Fitting a nanobody to a DUF2147 protein

How does a binder cover a surface where leucines and isoleucines lie beside arginines? Nonpolar side chains favor burial, while charged ones resist losing their water. That was the problem posed by this site on a DUF2147 domain-containing protein from Hyphomicrobiales.

The target sequence was: MNRRTSFLLAFPLAAAPGLAEASELAGVWARGDGKARVLVEQCGDDLCATNVWVRPGTRNERVGDTLVMDVDPVGPSRYEGRARDVRRGLTYSMEISLDGAAMETRGCILGKLICRSANWTSLN

The starting nanobody was: QVQLQESGGGLVQPGGSLRLSCAASGFTISNYIVSWVRQAPGEGREWVSVIIPQLDSIYYVDSVKGRFTIARDNVKNTLYLLMDSLKSDDTAVYYCAKATITPDWKTRTYWGQGTQVTVSS

Co-folded model of the target and the binder:
Amino acid sequence: MNRRTSFLLAFPLAAAPGLAEASELAGVWARGDGKARVLVEQCGDDLCATNVWVRPGTRNERVGDTLVMDVDPVGPSRYEGRARDVRRGLTYSMEISLDGAAMETRGCILGKLICRSANWTSLN
Amino acid sequence: QVQLQESGGGLVQPGGSLRLSCAASGFTISNYIVSWVRQAPGEGREWVSVIIPQLDSIYYVDSVKGRFTIARDNVKNTLYLLMDSLKSDDTAVYYCAKATITPDWKTRTYWGQGTQVTVSS
Repeated sequence: MNRRTSFLLAFPLAAAPGLAEASELAGVWARGDGKARVLVEQCGDDLCATNVWVRPGTRNERVGDTLVMDVDPVGPSRYEGRARDVRRGLTYSMEISLDGAAMETRGCILGKLICRSANWTSLN
Repeated sequence: QVQLQESGGGLVQPGGSLRLSCAASGFTISNYIVSWVRQAPGEGREWVSVIIPQLDSIYYVDSVKGRFTIARDNVKNTLYLLMDSLKSDDTAVYYCAKATITPDWKTRTYWGQGTQVTVSS
């Protein structure tokens, strides 16, 4: 026995993901290899992770290197989307997980063919 | 205009060797992600090897590691795939590909016409 629902199922207007992302992703993070520290902050409609310190002697990274991230929440403290390496002109698929003061990032190119993961610790 | 022209395919016995070439025009090969991709009959495409100049990195699919070598000649603007110890499972059409990122964050891939590699059983 089927009854027709008279009420409109309003699709909730998507909550702006940047508000939630700015709250818990924002701040200064140290990469687990000890070679970089990044500042994550809102930049327009996206998040930007900017190298604010790079360990002397590190190749292929510079202070000011910026990753522009367009990520959305996909679960509790989990984010997925895309990121663009501004200087290198690379685009990654991006997965981010938070667990307290720890963050794990996984970036992939060419679909999921070539992936790199990093662990981060909050410094704030 | 981006153009990619593959050559060097052919028929070879198991254990044999081939060198594939991909002459590129309309872009500087050393500045872009370039790759070899193969497609066996009835199968999807498979990335065989990729050069990522932005990361100083080279990728090989596991089935070809130690047997295949990707290389560039930046003077001739040409990509190579050196294939040794060929197996019947390597039989496929081999394509050269260039990937670029458009301003809208999408990836555009340009493909060559392909060259047939056949390893006789």

Every structure and outcome here came from computer prediction, with no assay behind it. Numbering runs sequentially along each chain and follows no antibody scheme. Each trial altered the best nanobody so far, which I'll call the template.

The first trial put W to Y at position 105, in CDR3, on the binder, and predicted binding was flat. The tryptophan had rested against target V68, R82, A83 and R84, with a backbone hydrogen bond to R82. In a shifted pose, tyrosine met target T91, Y92 and S93, hydrogen bonding to the serine. One set of contacts apparently paid for the other, and the template stayed.

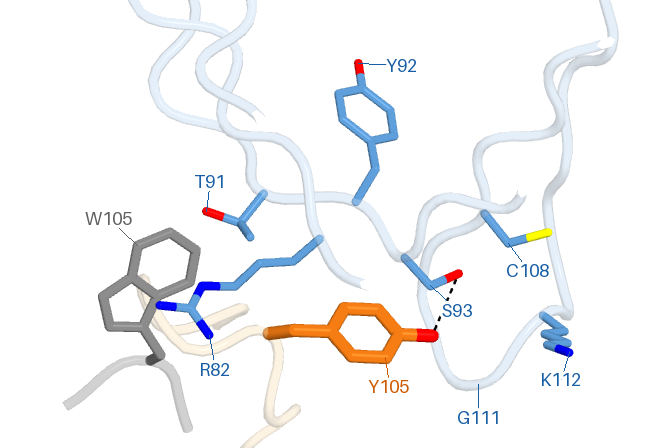
W to Y at 105 near target R82, T91 and S93, with the old binder overlaid on the new pose (old side chain gray, new orange, target blue). In every panel, a dashed line is a polar contact in that particular model; the description keeps to bonds found in a majority of the models.

In CDR2, I to Q at position 52 with L to I at position 55 made for a far worse predicted binder. Both original residues had touched target L90, and I52 also reached target I109 and I114. The variant could not be placed reliably. A polar amide may suit that greasy patch poorly, though either change could have been responsible.

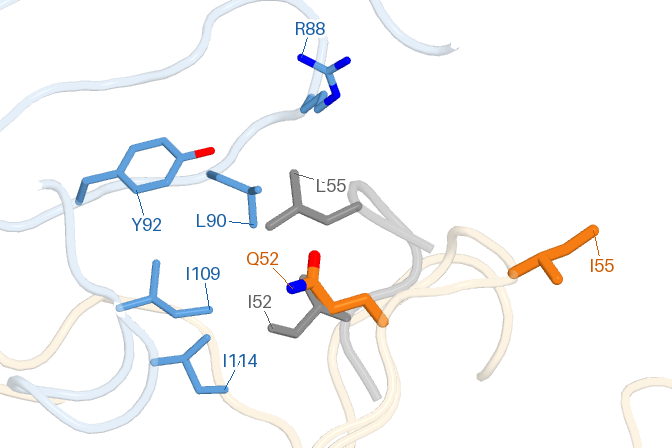
I to Q at 52 and L to I at 55, overlaid on the earlier pose near target L90, I109 and I114.

Swapping Y to V at position 59, in CDR2, left a weaker predicted binder. The ring had lain against target L113 and I114. No dependable pose emerged, but valine was plausibly too short to cover both.

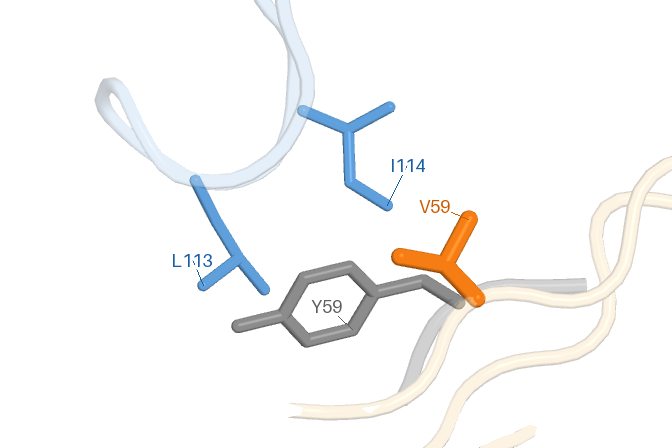
Y to V at 59, overlaid on the earlier pose beside target L113 and I114.

The predicted effect of Q to L at position 54 with I to L at position 101 was a reduction in binding. Q54, in CDR2, had touched target R88 and L90, with a backbone hydrogen bond to R88, while I101, in CDR3, met target T91. The new pose was uncertain, and I can't divide the loss between them.

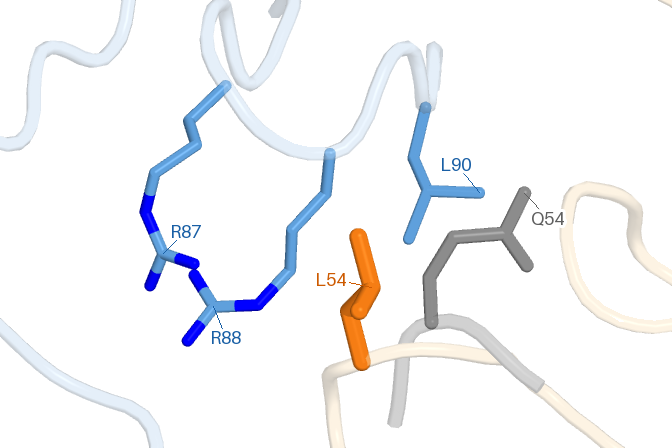
Q to L at 54, with target R87, R88 and L90.

With I to D at position 101, predicted binding went up, and this became the template. The pose shifted, moving this residue from target T91 to L90. Binder P103 gained target R82 and S93, and binder W105 gained target L110, while binder W47, V50 and Q54 lost their packing against target L110, I114 and R88, respectively. An acid might be welcome among arginines, but no salt bridge appeared, so the gain may have reflected the rearrangement.

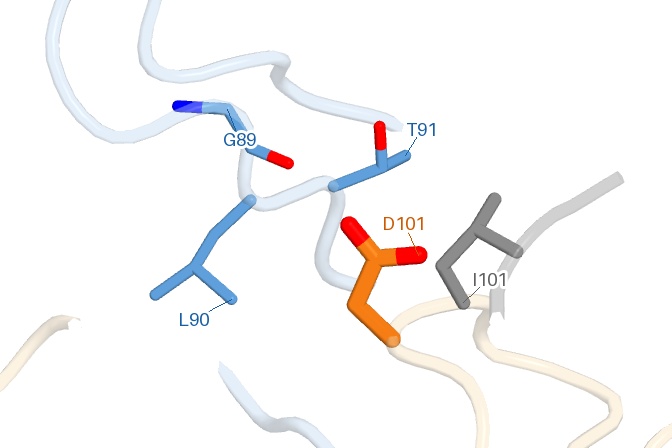
I to D at 101 near target L90 and T91, with the old binder overlaid on the new pose.

Against the target, I to L at position 52 made for a far worse predicted binder. Isoleucine had fitted against target I109 and I114, whereas leucine gave no trustworthy pose. These side chains are isomers, so the position of the branch probably mattered.

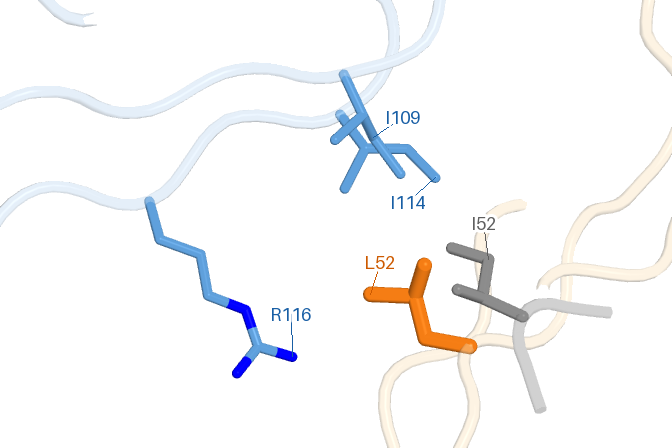
I to L at 52, with target I109, I114 and R116.

Swapping D to K at position 101 left the nanobody much weaker in the prediction. Aspartate had touched target L90, and with lysine the complex became uncertain. A long, positive side chain may have been repelled by the site's arginines.

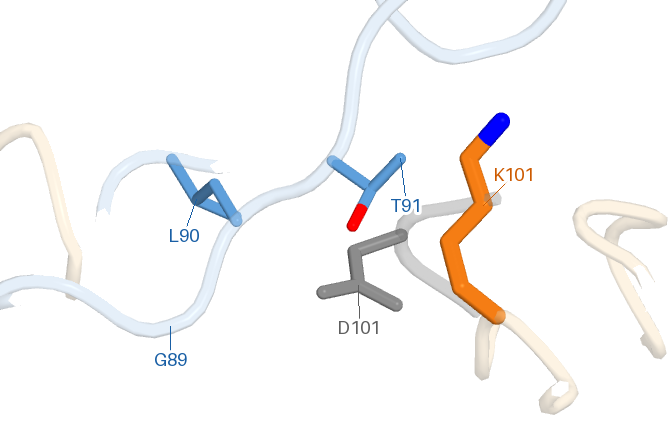
D to K at 101, overlaid on the earlier pose near target L90 and T91.

The computed effect of A to V at position 99, in CDR3, was an improvement. Alanine had only grazed target L110, but valine settled against it. Its extra methyl groups likely filled a gap, outweighing a lost contact between binder P103 and target S93. V99 joined D101 in the template.

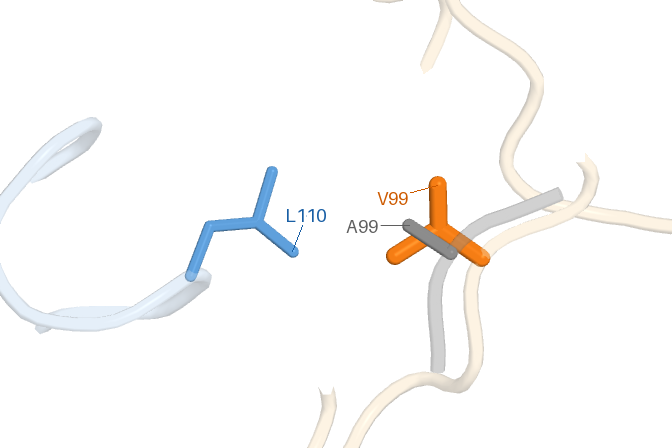
A to V at 99, beside target L110.

With I to M at position 33 and V to L at position 50, predicted binding went down. In CDR1, residue 33 traded a faint touch on target L90 for packing against I109. In CDR2, residue 50 kept target L110. The pose shifted, and binder L55 reached target R116. The added contacts did not explain the decline.

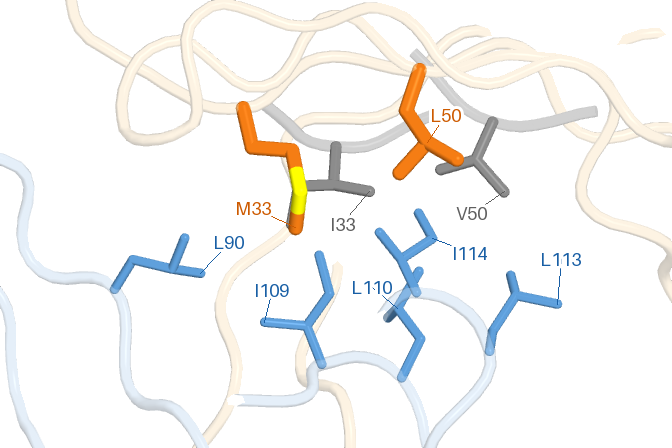
I to M at 33 and V to L at 50, with target L90, I109 and L110.

Q to A at position 54 with D to I at position 101 made for a far worse modelled binder. Glutamine had leaned on target R88 and L90, and aspartate on that same leucine. Alanine may have left too much uncovered, but with paired changes and no reliable pose, that remained a guess.

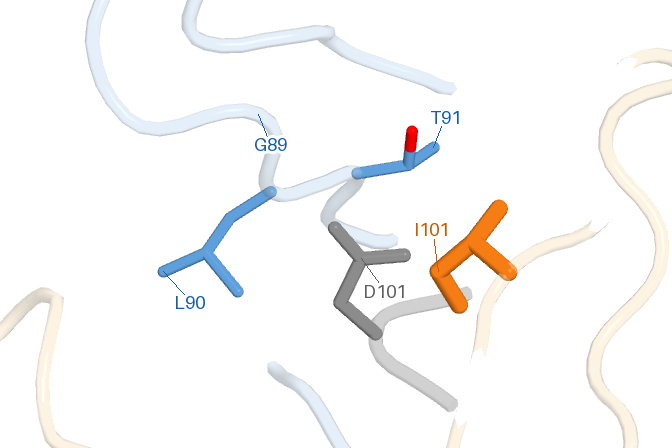
D to I at 101, overlaid on the earlier pose near target G89, L90 and T91.

Swapping D to I at position 101 and W to G at position 105 left a stronger predicted binder. Residue 101 moved from target L90 to I109, a natural nonpolar partner. Glycine gave up the tryptophan's contact with target L110 and merely brushed R82 and T91. Binder P103 exchanged packing against target R82 for a backbone hydrogen bond to T91, and binder D104 gained one to target R82. Perhaps a more flexible loop could settle along the target's strands, though neither change was tested alone. Both entered the template, alongside V99.

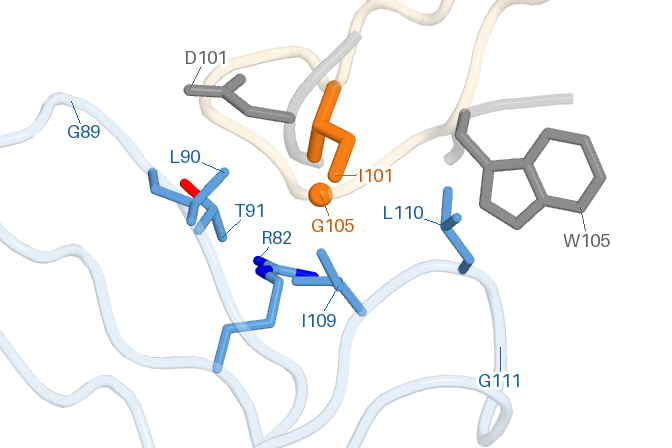
D to I at 101 and W to G at 105, with target R82, T91, I109 and L110.

The predicted effect of Q to L at position 54 with L to G at position 55 was a large reduction. Residue 54 touched target R88 but lost the backbone hydrogen bond to it and the contact with L90. Residue 55 let go of target L90 and R116, only skimming N60. Binder I33 picked up target L90, yet binder P103 lost its bond to target T91, suggesting that the disturbance spread into CDR3.

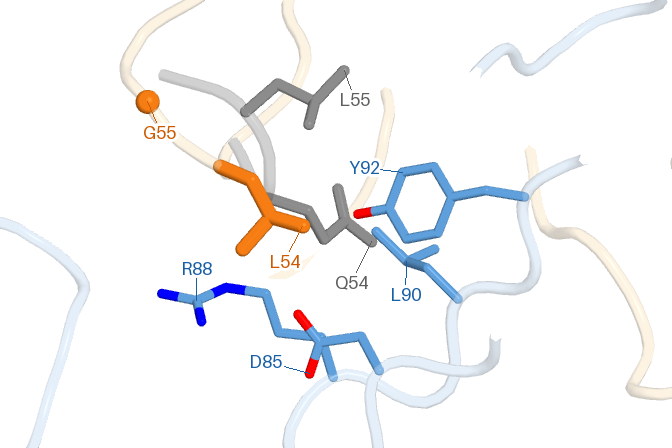
Q to L at 54 and L to G at 55 near target R88 and L90, with the old binder overlaid on the new pose.

With L to V at position 55, predicted binding was about flat. Leucine's packing against target L90 and R116 gave way to glancing contacts with those residues, R88 and Y92. Close packing here seemed dispensable, but the template kept leucine.

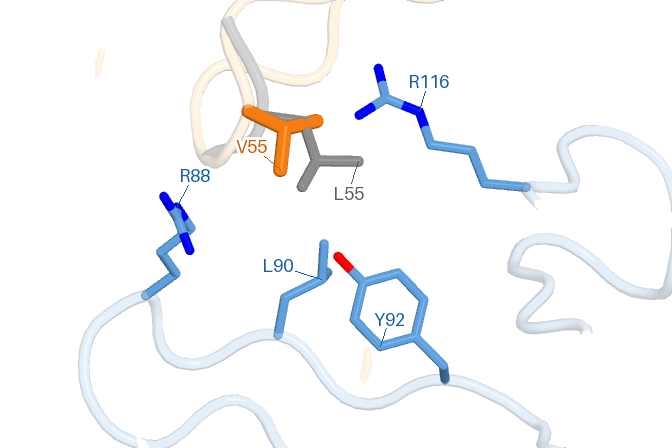
L to V at 55, with target R88, L90, Y92 and R116.

I to F at position 33 with D to N at position 56, in CDR2, made for a far worse predicted binder. The original residues had scarcely reached target L90 and N60, respectively, and the variant had no convincing pose. Added bulk or lost charge might have mattered, but such light contacts offered no explanation.

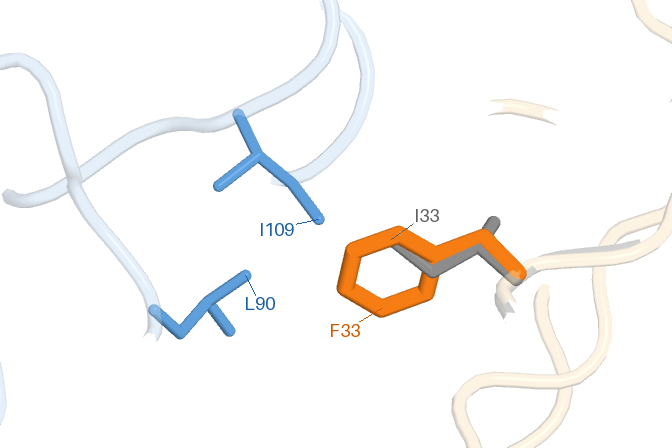
I to F at 33, overlaid on the earlier pose near target L90 and I109.

Swapping I to F at position 52 left a much weaker predicted binder. The fit against target I109 and I114 gave way to an uncertain pose. As with leucine, being hydrophobic was apparently insufficient without isoleucine's shape.

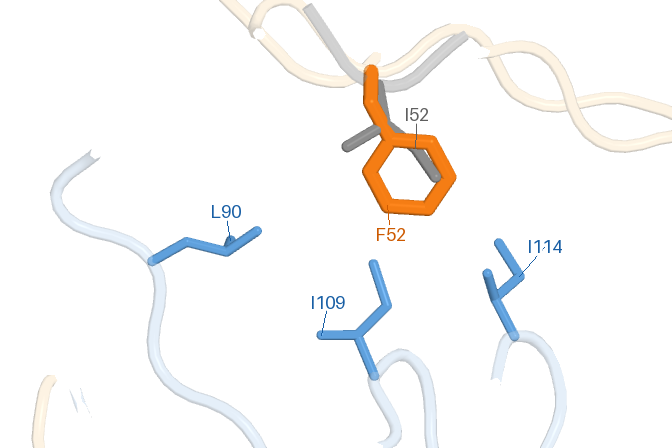
I to F at 52, overlaid on the earlier pose near target I109 and I114.

The computed effect of I to T at position 52 with L to F at position 55 was a steep reduction. I52 had covered target I109 and I114, and L55 had covered target L90 and R116. The variant could not be positioned with confidence. Threonine keeps isoleucine's branching but is smaller and polar, which may have hurt, as may the new ring.

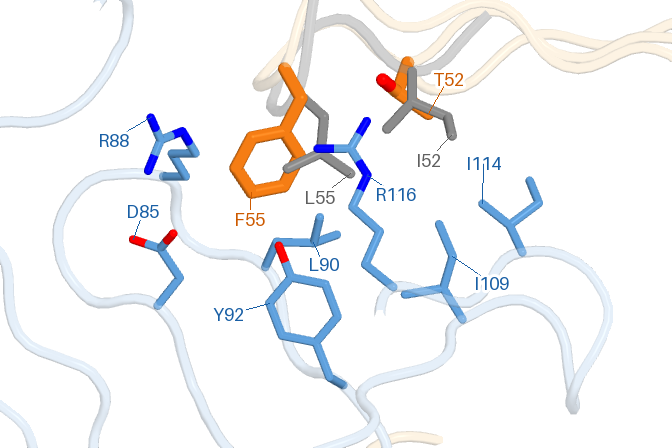
I to T at 52 and L to F at 55, overlaid on the earlier pose near target L90, I109, I114 and R116.

With I to L at position 101, predicted binding went sharply down. Isoleucine had pressed against target I109, while leucine only grazed target L90 and L110. In this arrangement of the loop, moving a methyl group seemed enough to spoil the fit.

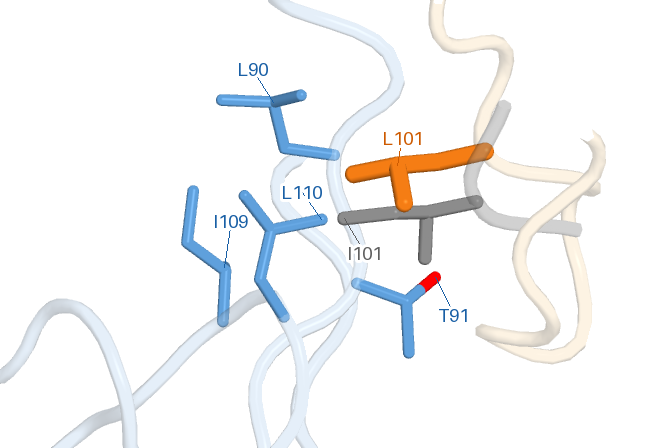
I to L at 101, with target L90, I109 and L110.

Y to V at position 59, on this template, made for a worse predicted binder. Valine kept target I114 but lost L113, although binder I101 gained target L110. That supported the idea that the ring's reach mattered.

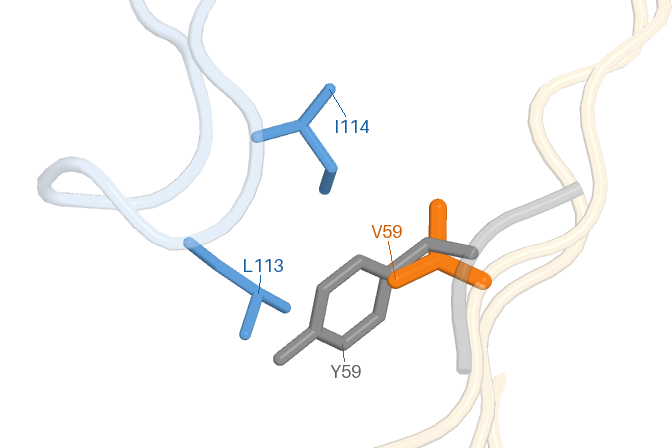
Y to V at 59, with target L113 and I114.

The best design overall carried A to V at position 99 and W to G at position 105, with position 101 back at isoleucine. It was predicted to bind far better than the start, with moderate confidence in its interface.

Its sequence was: QVQLQESGGGLVQPGGSLRLSCAASGFTISNYIVSWVRQAPGEGREWVSVIIPQLDSIYYVDSVKGRFTIARDNVKNTLYLLMDSLKSDDTAVYYCAKVTITPDGKTRTYWGQGTQVTVSS

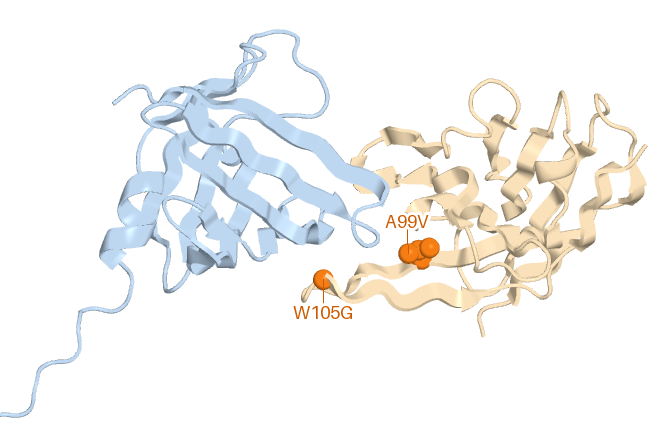
The whole final complex, with the target pale blue, the binder pale orange and side chains that differ from the start as orange spheres.

So what did this target want? The predictions favored closely shaped nonpolar cover for target I109, L110, L113 and I114. On the binder, that meant isoleucine at 52, tyrosine's ring at 59, valine at 99 and, alongside glycine at 105, isoleucine at 101, supported by V50 and framework W47. Binder Q54 and L55 covered target L90, with valine tolerated at 55. The target's polar residues took hydrogen bonds: R88, T91 and R82 through backbone bonds with binder Q54, P103 and D104, respectively, and R116 with binder S57.

The predictions disfavored leucine or phenylalanine at binder position 52, leucine or lysine at 101, and valine at 59. Every pair of changes involving 33 or 54 also lost ground, though neither position was tested alone. Above all, they favored a particular side-chain shape, since at 52 and 101 even leucine could not stand in for isoleucine.